# A minibinder against Holliday junction resolvase

The binder covered a stretch of helices and loops on a Holliday junction resolvase from Alphaproteobacteria, where lysines and arginines lay among leucines, threonines and a tyrosine. The starting design, 73 residues long, met this surface with its first two helices and the loop between them. All structures and binding outcomes here were computed, and none was tested by experiment.

Target sequence: MTAIGFNISKGAIWSCVLDGTRTAPEFRDLGRQRFNPDQPRPELANYFKQVLGEIIDRVPSPRIAYRLTLNAKSADQVAYLCFPFGILNLVAHERGLAIDQFTTASFSKKALGFSGDRLDACDTIKGRPDNWDRDAKLAALSAWMVLDG

Starting design: QNFPSAEELAAFLYGELNNVAADALRDTSDLGDIDRADRLIDEFSSQAEDLAAAGDPEGIVRLFDEYRRRLLQ

Structure prediction before any mutation:
Amino acid sequence: MTAIGFNISKGAIWSCVLDGTRTAPEFRDLGRQRFNPDQPRPELANYFKQVLGEIIDRVPSPRIAYRLTLNAKSADQVAYLCFPFGILNLVAHERGLAIDQFTTASFSKKALGFSGDRLDACDTIKGRPDNWDRDAKLAALSAWMVLDG
Amino acid sequence: QNFPSAEELAAFLYGELNNVAADALRDTSDLGDIDRADRLIDEFSSQAEDLAAAGDPEGIVRLFDEYRRRLLQ
């Protein structure tokens, strides 16, 4: 089965496609699409809808997951931290696809069965890139959470 | 605090650290500040999980105090 994990922050969309199972995840693809977080919100919403849809449409019947960056406590924080994920939920809904949300704490040893550091655990994924960074790994961890256990 | 386990304490303090970050960043749109807070909270989460597995709730509280201080700097 195939999962897509999203990590959206720092003016970029990181996406990771995993196959396999939670005990035996397998790397398929990694993407990074930049955006201007200061762009007017209607234009940014249109951009997210287009790009997230394109990423999802390349994978047959994926499960979708994403990682939230920080809690939002104000209207401005909702606009910066939650907005892209609202569009992601719409895109998933339009396609009849399951979608789950996580925080970094969700990526635990209990949930995923790794030992040591969670980011280092990503380096055990079969076929993984040699030099992927923290943001790519957070997308991978999100996909990993929704693979069949 | 009435936590049945070190794991529940860690989860509670993770949430509290996120709340501290959200309050401190309420009026900012600086992506560098947001990224720094995100990284500090991730570091706390990873270390708190290890301390919870070791059954060390006092260590988790000390770790929280350290990361709260760093976050507010």
């Amino acid at each position: 089965m195939t999962a897509i994990g999203f990590n959206i922050s720092k003016g970029a969309i990181w996406s990771c496609v995993l196959d396999g199972t939670r005990t035996a995840p397998e790397f398929r693809d990694l993407g990074r699409q930049r955006f201007n977080p200061d762009q007017p919100r209607p234009e940014l919403a249109n951009y997210f809808k287009q790009v997230l849809g394109e990423i999802i449409d390349r994978v047959p019947s994926p499960r979708i997951a994403y990682r939230l960056t920080l809690n939002a406590k104000s209207a401005d924080q909702v606009a910066y931290l939650c907005f892209p994920f609202g569009i992601l939920n719409l895109v998933a809904h339009e396609r009849g696809l399951a979608i789950d949300q996580f925080t970094t704490a969700s990526f635990s040893k209990k949930a995923l069965g790794f030992s040591g550091d969670r980011l280092d655990a990503c380096d055990t994924i079969k076929g993984r890139p040699d030099n992927w960074d923290r943001d790519a790994k957070l997308a991978a961890l999100s996909a990993w959470m929704v693979l069949d256990g | 605090q009435n936590f049945p386990s070190a794991e529940e304490l860690a989860a509670f303090l993770y949430g509290e650290l996120n709340n501290v970050a959200a309050d401190a960043l309420r009026d900012t749109s600086d992506l560098g500040d947001i990224d720094r807070a995100d990284r500090l909270i991730d570091e706390f989460s990873s270390q708190a999980e290890d301390l919870a597995a070791a059954g060390d709730p006092e260590g988790i509280v000390r770790l929280f105090d350290e990361y709260r201080r760093r976050l507010l700097q």

Each step made replacements in the baseline, the best binder design up to that point.

## Helix 2 and the loop before it

Step 1, L31->F/E49->G, was predicted to impair binding. L31 had rested against target K10 and P37, while E49 had met target S108 and K109 and paired with R118. Glycine loses that charge and tends to weaken helices, but the variant could not be placed reliably, and either replacement may have been responsible.

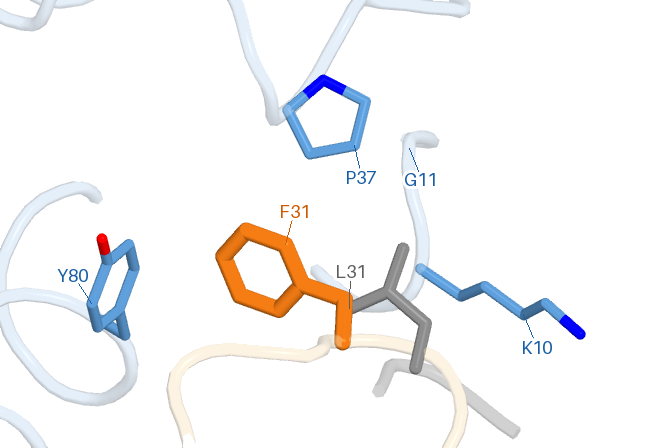
L31->F near target K10, P37 and Y80, with the old side chain gray, the new one orange and target residues blue. In every panel, a dashed line is a polar contact in that particular model; some don't hold up in repeat predictions, and the text doesn't count them.

Step 2, N19->Q/I41->R, gave a far poorer predicted binder. N19 had hydrogen-bonded to target N71, and I41 had grazed target L70. A long, charged side chain may fit badly beside that leucine, although no dependable complex emerged to show it.

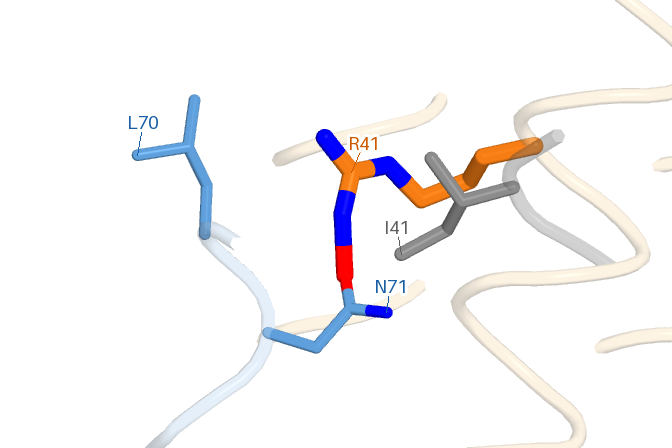
I41->R beside target L70 and N71.

In step 3, S29->I/D38->L was predicted to impair binding severely. S29 had touched target Y80, and binder D38 had formed salt bridges with target R67 and R134. Leucine cannot pair with arginines, a plausible reason why the binder's placement became uncertain.

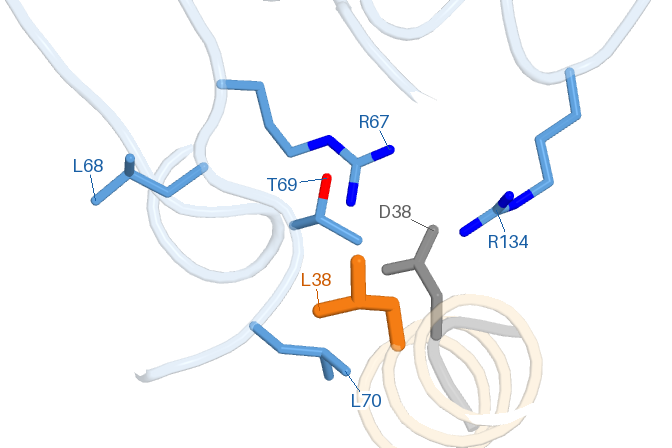
D38->L among target R67, T69 and R134, with the variant laid onto the earlier design's pose.

Step 4, S29->R/I34->Y, produced a better predicted binder and became the baseline. Where I34 had hardly reached target L70 and L81, tyrosine packed against both and against Y80. R29 kept the loop on target Y80 and paired with the target's D38, though near its like-charged R41. Fuller hydrophobic packing, the new salt bridge or both may have helped.

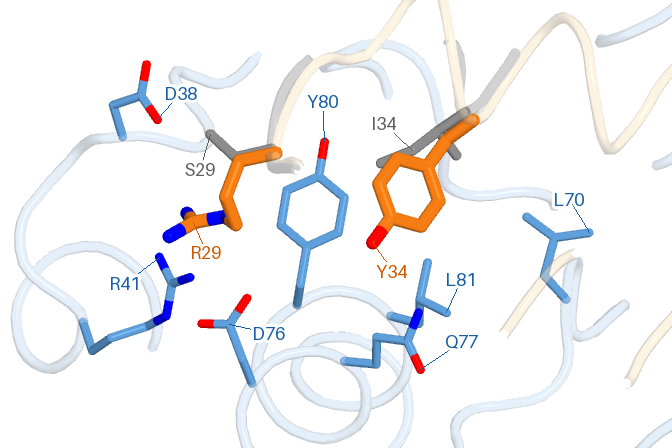
I34->Y and S29->R with target D38, R41, L70, Y80 and L81.

## The target loops around N71 and K109

Step 5, N18->Q/A53->D, was predicted to improve binding and was carried forward. N18 had simply touched target N71; the longer glutamine hydrogen-bonded to its backbone and also reached L70. Position 53, previously without a stable partner, gained a salt bridge to target K109. Together these apparently outweighed the contacts that binder N19 and A22 lost with target N71.

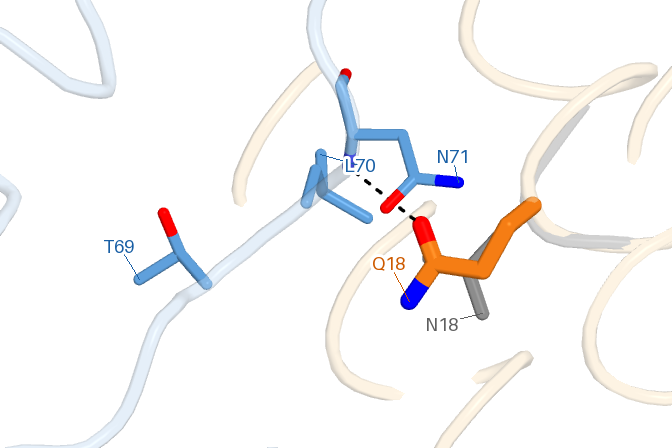
N18->Q beside target T69, L70 and N71.

With E7->M/E49->D, step 6 yielded a poorer predicted binder. The shorter D49 paired with target R118 but gave up glutamate's packing on S108 and K109 and its hydrogen bond to the K109 backbone. M7 lost only a faint contact with target K110. The looser hold on this loop may have mattered, but the replacements were not separated.

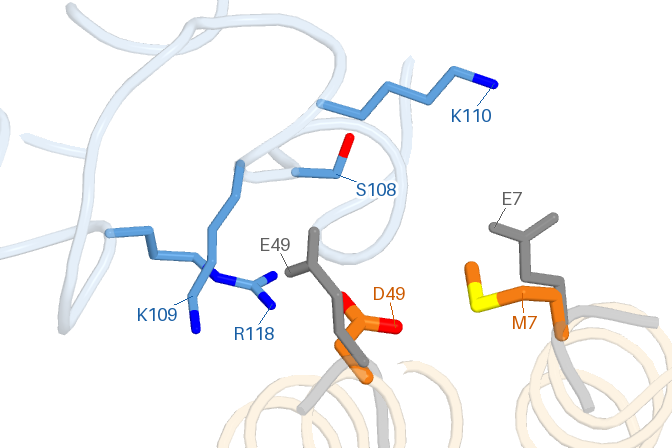
E49->D and E7->M with target S108, K109, K110 and R118.

## The middle of helix 2

Step 7, D38->F, was predicted to impair binding greatly. The aspartate had bridged target R67 and R134, and with phenylalanine the binder had no reliable position. This lone replacement suggested that the two arginines need a compact, negatively charged partner.

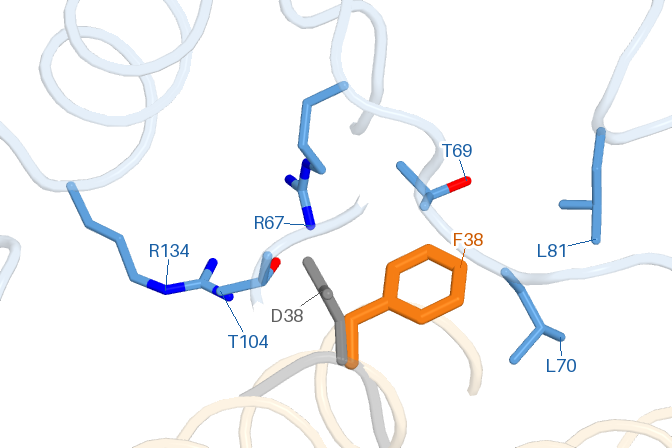
D38->F among target R67, L70 and R134.

Step 8 combined Y34->Q/S46->W/L63->A and gave a poorer predicted binder. Q34 retained target L70 but let go of Y80 and L81. W46 gained packing on target T104, R118 and L119, while binder D42 and S45 lost their bonds to R118. Position 63 had no lasting target contact in either form. The lost aromatic packing at 34 was one possible cause.

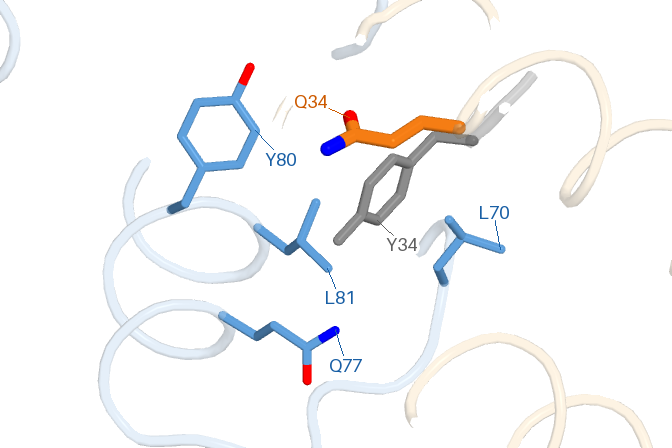
Y34->Q beside target L70, Y80 and L81.

D42->T, in step 9, was predicted to improve binding and entered the baseline. Threonine stayed against target T104 and traded salt bridges with R118 and R134 for a hydrogen bond to R134. Binder D35 also lost its pairing with target K10 and came near the like-charged target D135. These contacts did not readily explain the gain.

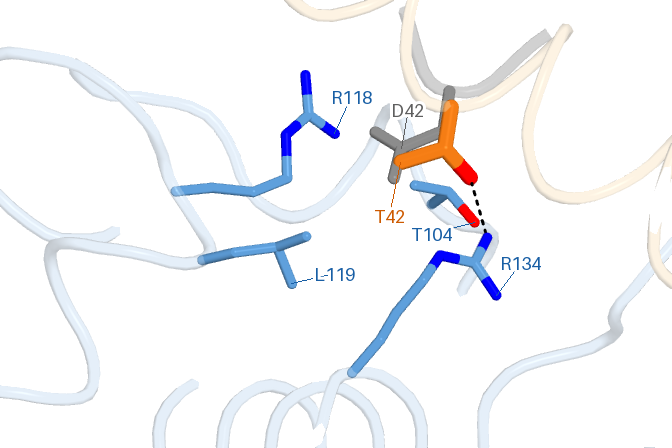
D42->T with target T104, R118 and R134.

## The surface around target K73 and Q77

Step 10, R26->K, left predicted binding essentially unchanged, and the baseline stood. Both side chains only brushed target Q77, consistent with an exchange of like charges at the rim mattering little.

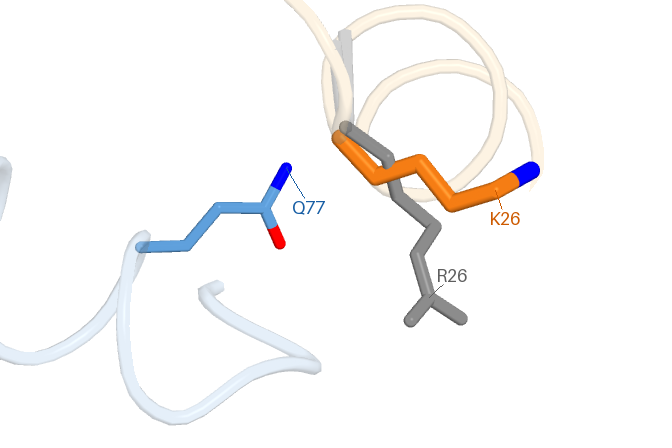
R26->K beside target Q77.

Step 11, A22->V/L31->E, was predicted to impair binding. V22 kept alanine's contacts with target K73 and Q77. E31 exchanged packing on target Y80 for a hydrogen bond and touched K10. Binder D35 regained its salt bridge, but Q18 lost packing on target N71. The added polar contacts may not have repaid the lost packing.

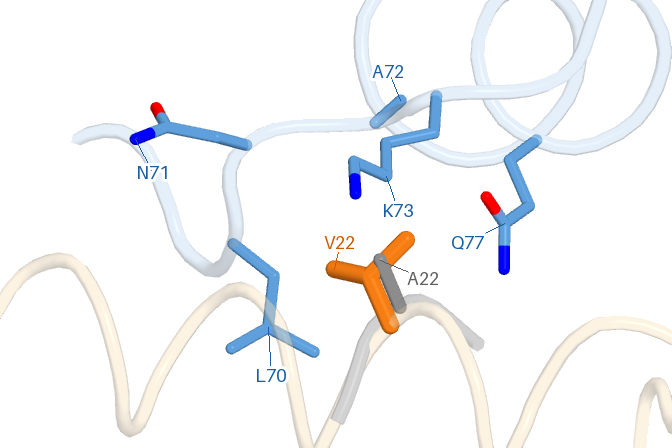
A22->V near target N71, K73 and Q77.

## Target R134 and the Y80 patch

A far poorer predicted binder came from step 12, D38->Q/R39->Q. Neutral glutamine could not reproduce the salt bridges from binder D38 to target R67 and R134, and no trustworthy complex was obtained. Any relief from removing the positive charge of R39 near target K10 and R134 was evidently insufficient.

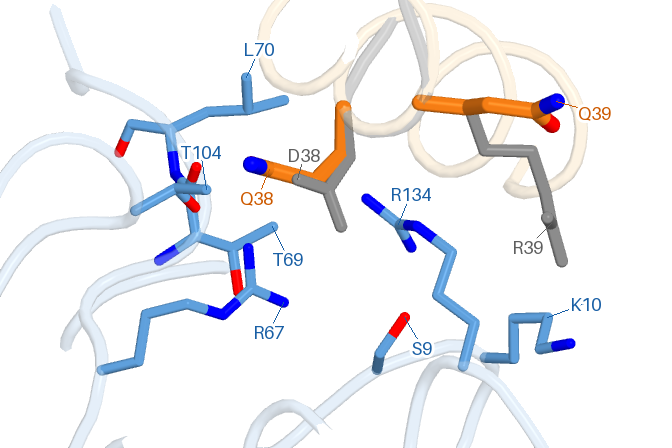
D38->Q and R39->Q near target K10, R67 and R134, with the variant laid onto the earlier design's pose.

In step 13, R29->N/Y34->L was predicted to impair binding. N29 lay against target Y80 but lacked the salt bridge that R29 made with target D76 in this baseline. L34 only skimmed target L70, whereas tyrosine had covered Y80 and L81. Hydrophobicity without the ring's reach may be inadequate, though the lost charge could also have contributed.

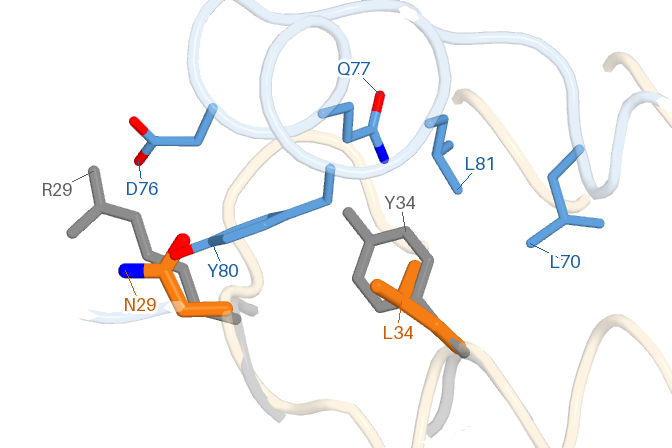
Y34->L and R29->N with target L70, D76, Y80 and L81.

## The surface from target T104 to R134

Step 14, N19->Q/S45->Y, made a much poorer predicted binder. Y45 replaced a hydrogen bond to target R118 with packing on A105 and R118, and Q19 leaned on target K73. Meanwhile binder Q18 lost its hold on target L70 and N71. Either larger side chain might have displaced helix 1.

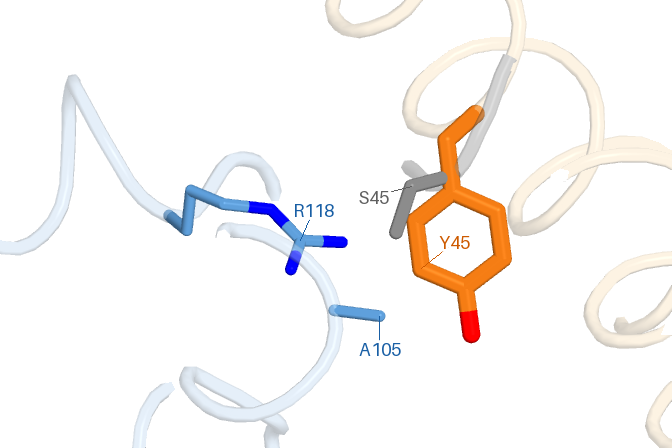
S45->Y beside target A105 and R118.

Step 15, R26->K/S45->A/S46->W, was predicted to improve binding, and all three replacements were kept. The serines had hydrogen-bonded to target R118 and D117. In their place, A45 sat on target A105, while W46 packed against target F107, R118 and L119 and hydrogen-bonded to the T104 backbone. K26 remained peripheral and had been neutral alone, so the helix 2 pair probably supplied the gain. Unlike in step 8, tryptophan had alanine beside it, with binder Y34 and L63 intact.

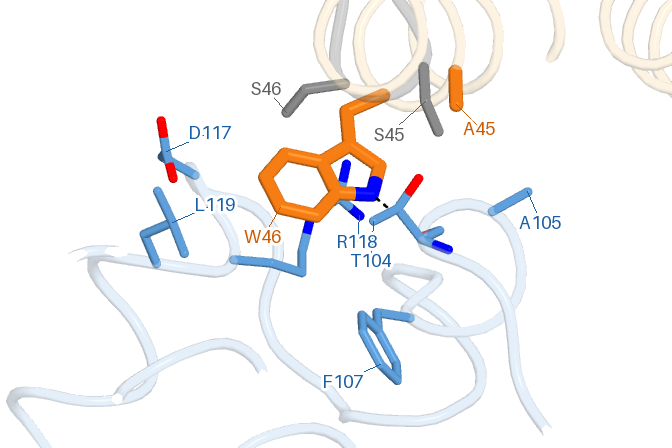
S46->W and S45->A with target T104, A105, F107, R118 and L119.

Step 16 applied R39->Q alone and gave a poorer predicted binder. Arginine had packed along target R134 despite their like charges; glutamine scarcely reached it, and binder T42 lost a hydrogen bond to target T104. The packing may have been worth more than the repulsion cost.

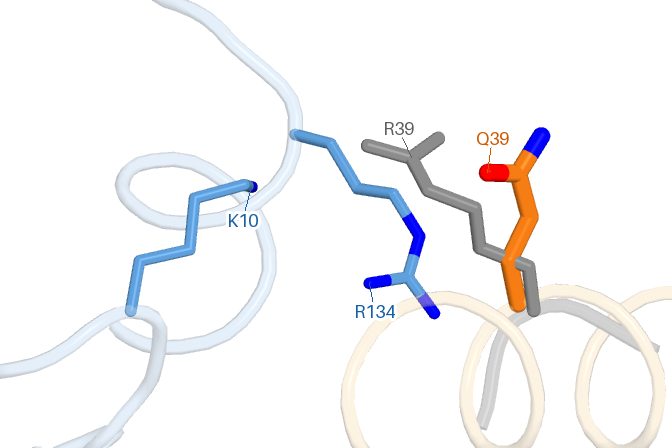
R39->Q near target K10 and R134.

Step 17, E49->D/P57->W, was predicted to improve binding and became the baseline. In contrast to step 6, D49 kept both the contact with target S108 and the K109 backbone hydrogen bond, alongside the R118 salt bridge. W46 added packing on target T104 and L138, while binder D50 left target K109 for S115. Position 57, in helix 3, had no persistent target contact before or after, so any effect there was presumably indirect. Neither replacement could be credited alone.

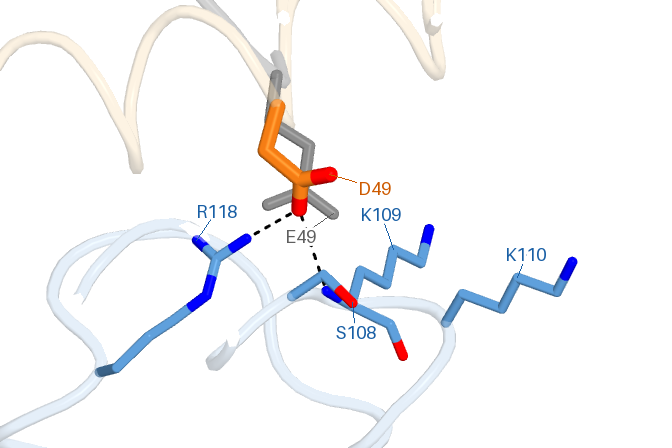
E49->D with target S108, K109 and R118.

## The whole interface

The design from step 17 was the best overall, and a far better predicted binder than the starting design.

Final design: QNFPSAEELAAFLYGELQNVAADALKDTRDLGDYDRADRLITEFAWQADDLADAGDWEGIVRLFDEYRRRLLQ

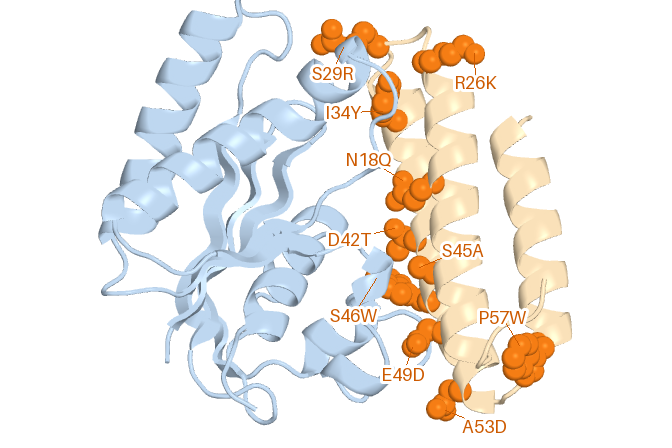
The final complex, with the target pale blue, the binder pale orange and side chains that differ from the start as orange spheres.

The predictions favored a helix 2 that combined acidic and aromatic side chains. The clearest preference was for aspartate at binder position 38, facing target R67 and R134: every variant that replaced it was a far poorer predicted binder. Binder D35, D49, D50 and D53 paired with target K10, R118 and K109. Tyrosine at 34 covered target L70, Y80 and L81, and tryptophan at 46, beside a small alanine at 45, lay against target F107, L119, L138 and L141, although neither ring was tested alone. On helix 1, Q18 held the target N71 backbone and D23 paired with target K73.

Charge matching alone was an incomplete guide, since the predictions preferred threonine to aspartate at 42 and arginine to glutamine at 39, both beside target R134. They disfavored designs that removed the acid at 38, the ring at 34 or the arginine at 39. They also disfavored combinations that replaced L31, put glycine at 49, or joined glutamine at 19 with a bulky side chain at 41 or 45.